Student: I have an antibody Fv, a heavy and a light variable domain, aimed at Toxin RelG from an unclassified Bacteroidales bacterium. Residues are numbered sequentially along each chain shown.
Target sequence: MYNVIFSKKAEKMLNKLPNDYYRLIKRHISSLEQNPRPFGYCKLVGSDDKYRIRTGDYRVVYSIKDDVLTVKVIKIDHRSEVYRV
Starting design, heavy then light: VH: EVQLQESGPSLVKPSQTLSLTCSVTGDSITSDWWSWIRKFPGNKLEYMGYIDYDGGAYYHPSLKSRISITRDTSKNQHYLQLSSVTTEDTATYYCANSELEYWGEGTLVTVSA VL: DIVLTQSPATLSVTPGDSVSLSCRASQSVSFYLHWYQQKSHESPRLLIKYIEIRASGIPSRFSGSGSGTDFTLSINSVETEDFGMYFCQQQNKVPFTFGGGTKLEIK

Co-folded model of the target and the binder:
Amino acid sequence: MYNVIFSKKAEKMLNKLPNDYYRLIKRHISSLEQNPRPFGYCKLVGSDDKYRIRTGDYRVVYSIKDDVLTVKVIKIDHRSEVYRV
Amino acid sequence: EVQLQESGPSLVKPSQTLSLTCSVTGDSITSDWWSWIRKFPGNKLEYMGYIDYDGGAYYHPSLKSRISITRDTSKNQHYLQLSSVTTEDTATYYCANSELEYWGEGTLVTVSA
Amino acid sequence: DIVLTQSPATLSVTPGDSVSLSCRASQSVSFYLHWYQQKSHESPRLLIKYIEIRASGIPSRFSGSGSGTDFTLSINSVETEDFGMYFCQQQNKVPFTFGGGTKLEIK
Repeated sequence: MYNVIFSKKAEKMLNKLPNDYYRLIKRHISSLEQNPRPFGYCKLVGSDDKYRIRTGDYRVVYSIKDDVLTVKVIKIDHRSEVYRV
Repeated sequence: EVQLQESGPSLVKPSQTLSLTCSVTGDSITSDWWSWIRKFPGNKLEYMGYIDYDGGAYYHPSLKSRISITRDTSKNQHYLQLSSVTTEDTATYYCANSELEYWGEGTLVTVSA
Repeated sequence: DIVLTQSPATLSVTPGDSVSLSCRASQSVSFYLHWYQQKSHESPRLLIKYIEIRASGIPSRFSGSGSGTDFTLSINSVETEDFGMYFCQQQNKVPFTFGGGTKLEIK
């Protein structure tokens, strides 16, 4: 079971979400504790250690450290913001 | 805007292999996972399988011995092959993305002698 | 396999009526429950994703609710363009499955 930690940027964005999206994204992030490579995950182009999942209209960008069972949520972006890695 | 279009023969004889192409525009197929779904007469939908962003595939257990899902990233296409077809494989075949938000128009494939 | 049972099979209504469509799962699908509309000769259209989130461009008269195994699609004040088939779909566990559908038809 993986430990999930948040960057300041990701935590700030999480706290700005509409309530329904807040619940949805929290559920998706909590599911990463059991499986950090879920259905629909993708590795980010040009990155060795960054991944993303879709959560409705948002993307969650995260990194996986399997040796210490840790997932770091790096940022949460609206789907239209495709350029920030 | 992501758009998907199925193509392939509309008529296949029993025991032959059904081969379909899904052409994707508006995004790279390496940016998502891609699904094949079919709708039988009588409005029954079956999820057949997917291909992940890296080319790995999943197949419905009932189809596992007969199905292949592959891709060509240079053409931005993915493909369905279903071998040893019978009349029970007559259906409208759809391709879609992972969240089933974008669907192709669908193609009716009839299996008949 | 997770069986999704939709009820009723057919729902006959007059435009302006409000309706609820049921989807029950044979085991938990967590929050991975989605709703689709399909009209004759069209591809399925995503209405509601993840139980309650309307897809882009879906009118606010559509809403979703439920949890775990028991889910509802609600249509407030049905319009003539809403008649057609409605399916629920789960993506919690492979094989992913669809419900048998509810036909919404004009009375």
How does it sit on the toxin?

Tutor: Its centre is the target's loop from P38 to K43. Heavy W33 lies against F39, G40 and Y41, and its side chain hydrogen-bonds to the backbone of Y41. Heavy Y50 and S98 and light F96 also meet F39, while heavy Y53 covers Y41, C42 and K43. Around that loop the toxin is rich in arginine, and acids on the binder answer it: heavy D32 pairs with R54, heavy E101 with R79, light E52 with R23. Light F31, Y50 and I53 rest on the target's helices, around D20, Y21, L24, R27 and H28. Light K49 sits by G56, paired with D57 but also close to R79, a like charge. The structures and the binding outcomes we discuss all come from a prediction model; none is a laboratory measurement. The starting design is our first reference.

Student: Begin with heavy S31→T, in CDR-H1. Which direction does the predicted affinity for the target move?

Tutor: Nowhere; it stays about level, so the reference is unchanged. S31 uses its backbone to hydrogen-bond with the target's R52, and T31 does the same. Since the backbone makes this contact, a small change of side chain probably matters little.

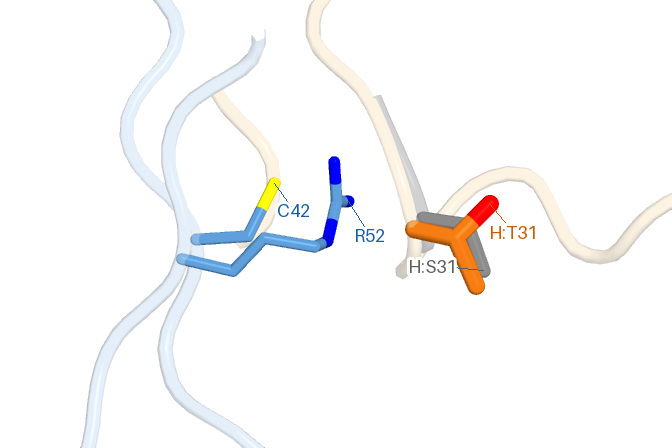
Heavy S31→T beside target residues C42 and R52, with the old side chain in gray, the new one in orange and the target's residues in blue. Dashes in these pictures mark polar contacts in a single prediction; the text counts only contacts that most of the models share.

Student: Next, a design with two substitutions: heavy D32→W in CDR-H1 and light F96→W in CDR-L3. Do they reduce predicted binding?

Tutor: Yes, by a large margin, and the reference stays. D32 has a salt bridge with the target's R54; W32 only lies against that arginine. Light W96 still covers F39, as F96 does. The lost charge pairing is a possible reason, but the two changes come together, so neither can be blamed alone.

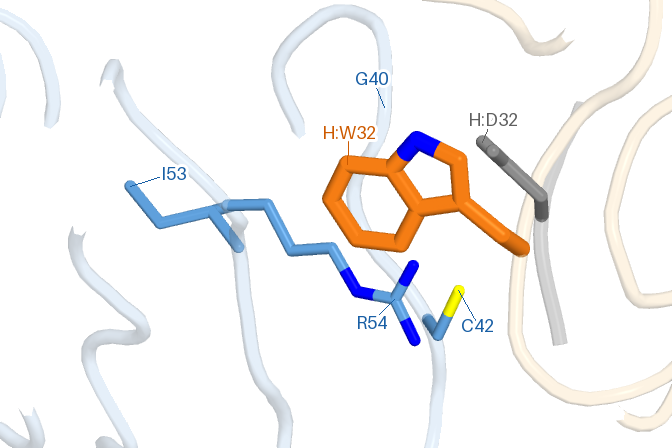
Heavy D32→W near target residues G40, C42, I53 and R54.

Student: How would you rate heavy Y53→H, in CDR-H2, as a modification to the binder's binding?

Tutor: Neutral, most likely, by the prediction; the reference holds. Y53 spreads over the target's Y41, C42 and K43. H53 still rests on Y41 and C42, and its side chain hydrogen-bonds to the backbone of Y41 and K43. Heavy D32 also comes to lie against R54. Histidine is smaller but still aromatic and polar, so the new hydrogen bonds may make up for the reduced packing.

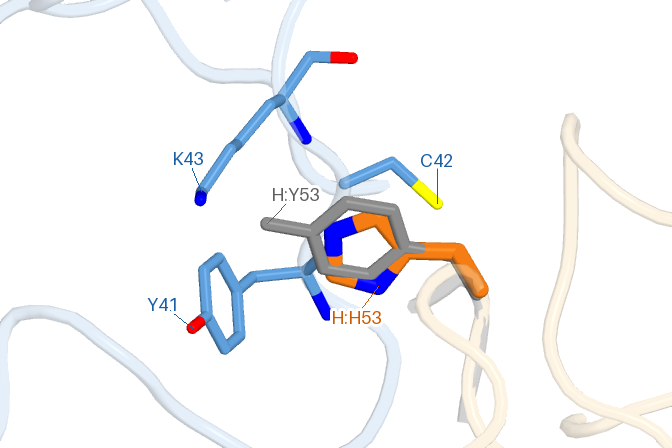
Heavy Y53→H with target residues Y41, C42 and K43.

Student: Now heavy W33→Q and heavy Y53→Q together, one in CDR-H1 and one in CDR-H2. Which way does predicted affinity go?

Tutor: Sharply downward, and the reference stays. W33 covers F39, G40 and Y41; Q33 keeps only G40, with a side-chain hydrogen bond to its backbone. Q53 hydrogen-bonds to the backbone of Y41 but packs only against C42. Glutamine has no ring to lay on this aromatic loop, which probably costs more than the hydrogen bonds return. The pair doesn't show how the loss divides between the two positions.

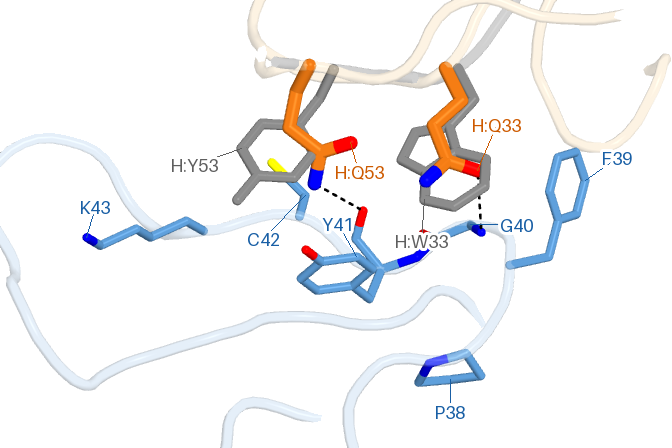
Heavy W33→Q and Y53→Q around target residues P38, F39, G40, Y41, C42 and K43.

Student: Does heavy Y50→N, in CDR-H2, reduce predicted binding?

Tutor: Yes, heavily; the reference is kept. Y50 lies against the target's F39. With N50 the model can't settle on a reliable placement, so there are no new contacts to read. Asparagine is small and polar, a poor partner for a phenylalanine, and that is the likely reason. This substitution is made alone, so the predicted loss belongs to it.

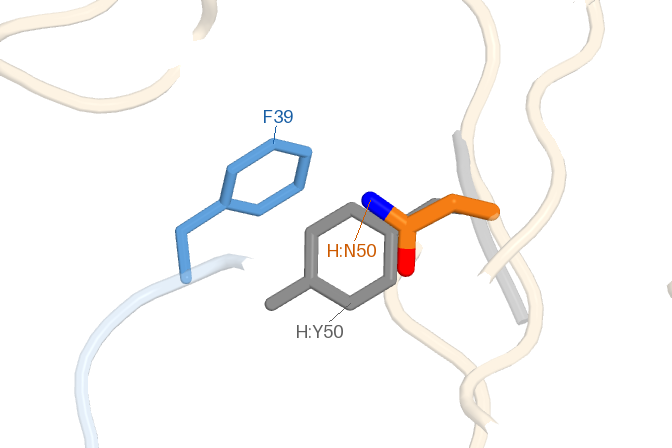
Heavy Y50→N beside target residue F39, with the variant laid onto the earlier design's pose.

Student: Rate heavy S98→W, in CDR-H3.

Tutor: Beneficial, most likely: a plain predicted gain, so W98 is carried forward and this design becomes the reference. S98 reaches only F39. W98 covers F39 and G40, and light V94 now meets F39 as well. A large aromatic side chain offers F39 far more surface than serine does, which fits the gain.

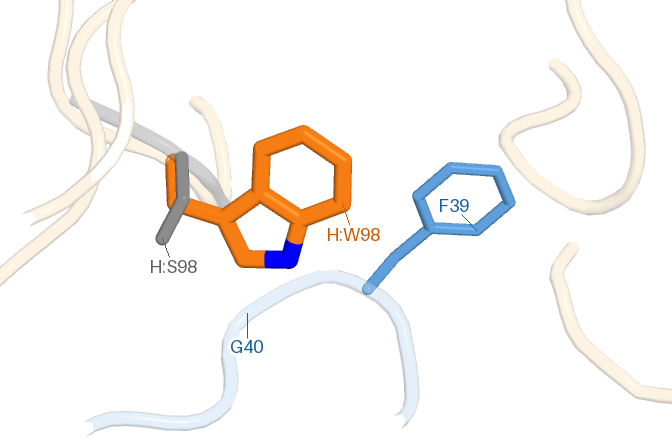
Heavy S98→W with target residues F39 and G40.

Student: With W98 in place, which direction does heavy E99→N, also in CDR-H3, move the predicted affinity?

Tutor: Downward, and by a lot, so the reference keeps E99. The E99 side chain hydrogen-bonds to the backbone of the target's G56, while N99 holds no lasting contact with the toxin. Light K49 also no longer sits close to R79. Losing the G56 contact, and a negative charge near several arginines, may explain the drop.

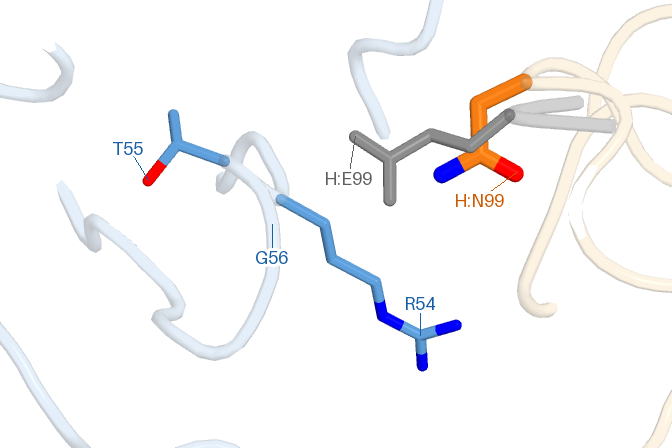
Heavy E99→N near target residues R54, T55 and G56.

Student: Then heavy W33→Y in CDR-H1, together with light S56→L in CDR-L2. Do they reduce predicted binding?

Tutor: Yes, again by a large margin, and the reference stays. Y33 keeps the side-chain hydrogen bond to the backbone of Y41 and lies on G40, Y41 and C42, but it loses F39. Light residue 56 has no lasting contact with the target as either serine or leucine. The lost cover on F39 is the more visible change, though the pairing leaves the cause unproven.

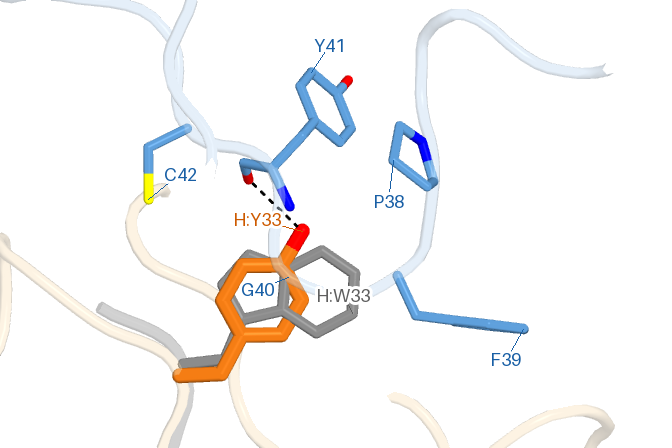
Heavy W33→Y with target residues P38, F39, G40, Y41 and C42.

Student: Rate heavy E101→D, in CDR-H3.

Tutor: Neutral, most likely; predicted binding is about equal, and the reference keeps E101. The glutamate has a salt bridge with the target's R79. The aspartate pairs with both R79 and R54. Both residues carry the same negative charge, which is probably what counts here.

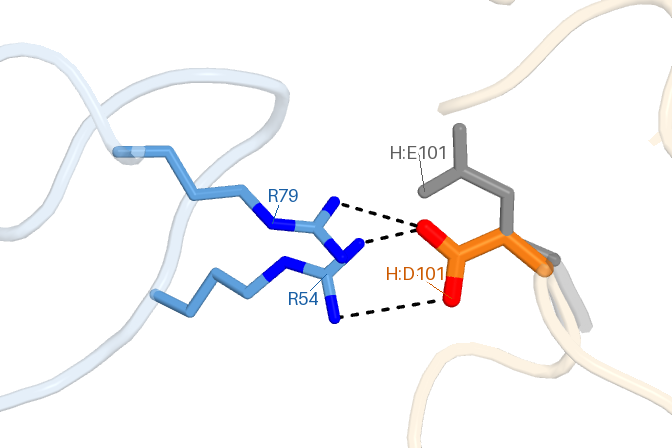
Heavy E101→D with target residues R54 and R79.

Student: Another pair: heavy L100→F in CDR-H3 and light Y32→R in CDR-L1. Which direction?

Tutor: Upward, a plain predicted gain. Both F100 and R32 are carried forward, and this design is the new reference. The contacts don't explain why. Heavy residue 100 has no lasting contact with the target before or after, and light residue 32 only grazes H28 and S31 either way. Light K49 moves out of R79's neighbourhood, but the same happens with the much weaker E99→N design, so that is no explanation by itself. The credit stays with the pair.

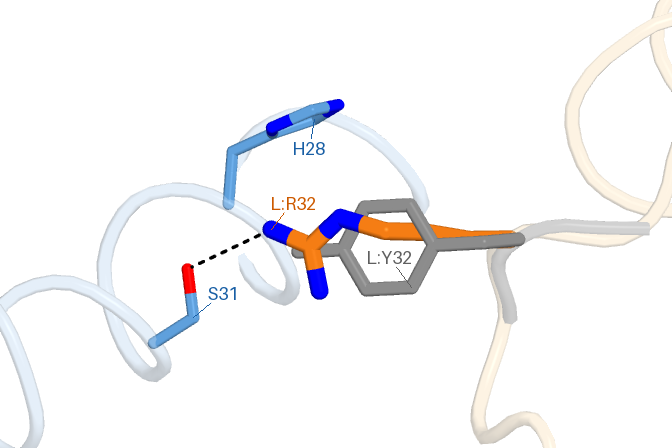
Light Y32→R near target residues H28 and S31.

Student: On this new reference, heavy E99→N returns, joined by light I53→V in CDR-L2. Do they reduce predicted binding?

Tutor: No, binding holds about level, and the reference is unchanged. E99 lies against the target's T55 and hydrogen-bonds to the backbone of G56; N99 merely grazes R54 and G56. Light I53 rests on D20 and Y21, and V53 on Y21 and L24, so an oily contact with the helix survives. Heavy E101 also ends up near D57, a like charge. E99→N looks very costly in the earlier reference but not here, and the contacts don't say whether the new background or V53 makes the difference.

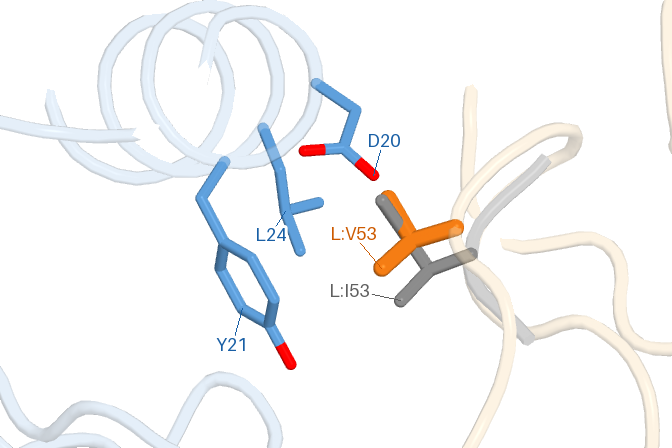
Light I53→V with target residues D20, Y21 and L24.

Student: Rate heavy Y53→F, in CDR-H2.

Tutor: Neutral, most likely, so the reference keeps Y53. Tyrosine and phenylalanine both cover the target's Y41, C42 and K43. They differ only by a hydroxyl group, which therefore seems to add little to predicted binding; the ring appears to do the work.

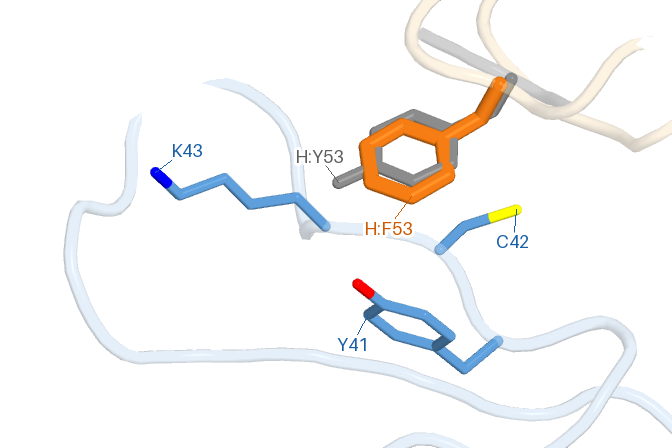
Heavy Y53→F with target residues Y41, C42 and K43.

Student: Light K49→L is a framework change, just before CDR-L2. Which way does predicted affinity move?

Tutor: Upward, another plain gain. L49 is carried forward, and this design becomes the reference. K49 lies against the target's G56, and L49 only skims it, so the direct contact actually shrinks. Light I53, meanwhile, adds L24 to its contacts. Removing a positive charge from an arginine-rich site may help, but that is a tentative reading.

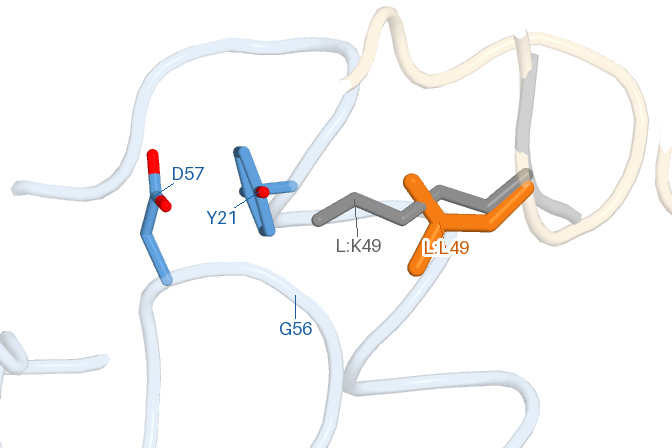
Light K49→L near target residues Y21, G56 and D57.

Student: Does light S56→L, in CDR-L2 and this time alone, reduce predicted binding?

Tutor: No, it holds about level, and the reference keeps S56. The serine makes only a glancing contact with the target's R79, and the leucine makes none that lasts, so there is little to lose. This also bears on the earlier W33→Y design: S56→L looks harmless here, which shifts suspicion towards W33→Y, although the reference was different then.

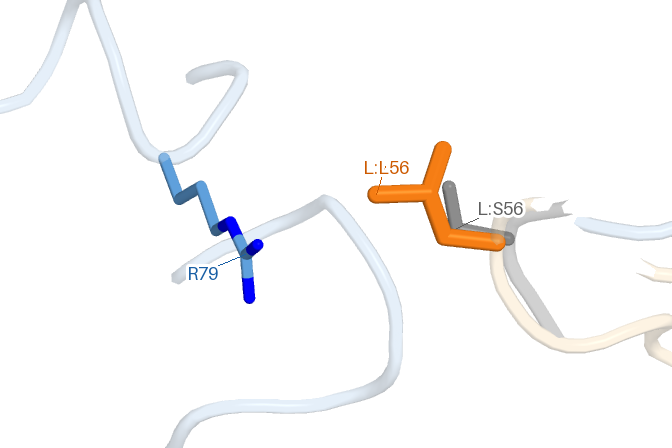
Light S56→L near target residue R79.

Student: And heavy D32→Q in CDR-H1 with light E52→D in CDR-L2?

Tutor: Rate the pair neutral, most likely; the reference stays. In this reference D32 only grazes the target's C42, whereas Q32 lies against R54. Light E52 has salt bridges with R23 and R27, and D52 keeps only the one with R23. Heavy S31 gains a hydrogen bond to R54. Aspartate retains the negative charge, which may be enough, though the two effects can't be separated.

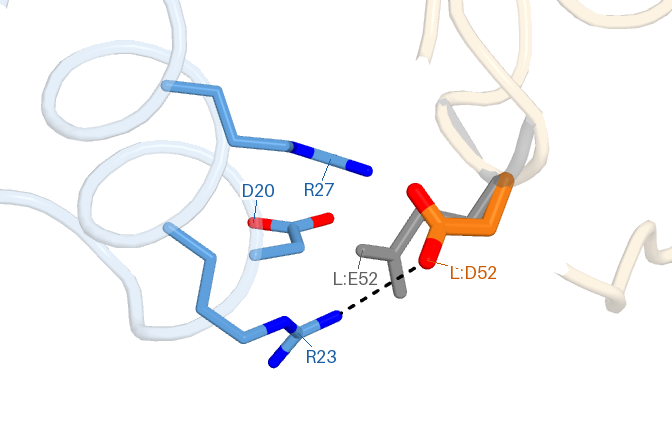
Light E52→D with target residues D20, R23 and R27.

Student: So which design stands best overall?

Tutor: The current reference, which carries heavy S98→W and L100→F and light Y32→R and K49→L. It is predicted to bind far better than the starting design, and its modelled interface is a confident one. Whether it truly binds is unknown.
Best design, heavy then light: VH: EVQLQESGPSLVKPSQTLSLTCSVTGDSITSDWWSWIRKFPGNKLEYMGYIDYDGGAYYHPSLKSRISITRDTSKNQHYLQLSSVTTEDTATYYCANWEFEYWGEGTLVTVSA VL: DIVLTQSPATLSVTPGDSVSLSCRASQSVSFRLHWYQQKSHESPRLLILYIEIRASGIPSRFSGSGSGTDFTLSINSVETEDFGMYFCQQQNKVPFTFGGGTKLEIK

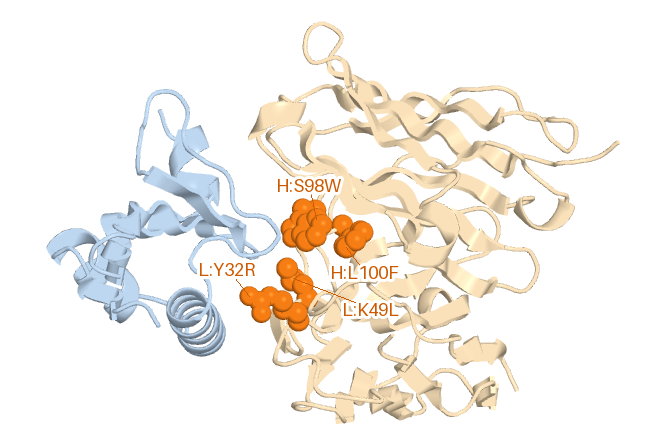
The whole final complex, with the target in pale blue, the binder in pale orange and the side chains that differ from the start as orange spheres.

Student: What does this target want from a binder, then?

Tutor: Above all, the predictions favor aromatic cover over the loop around F39. Heavy Y50 has the clearest case, since asparagine alone there is very costly. Heavy 98 favors tryptophan over serine. Heavy W33 looks important too: both the glutamine and tyrosine designs fall far, though each carries a second change. Heavy 53 accepts tyrosine, phenylalanine or histidine equally; glutamine was seen only alongside W33→Q, so its own cost is unknown. Light F96 also meets F39, but its one replacement came with D32→W.

Around the loop, the arginines call for acids. Heavy 101 works as glutamate or aspartate against R79, and light 52 probably does too against R23. Heavy E99 is the safer choice, given one large loss and one level result with asparagine. Heavy D32 seems less essential, since glutamine is tolerated there alongside E52→D.

On the helix side, light 53 wants an oily side chain such as isoleucine, and valine seems acceptable. Light F31 and Y50 make similar contacts but are untested. Light 49 favors leucine over lysine. Heavy F100 with light R32 is favored as a pair, for reasons the contacts don't show. Heavy 31 and light 56 are forgiving of the changes tried.

What to avoid, on these predictions, is a small polar residue at heavy 50, anything that uncovers F39, and a needless positive charge beside the arginines at light 49.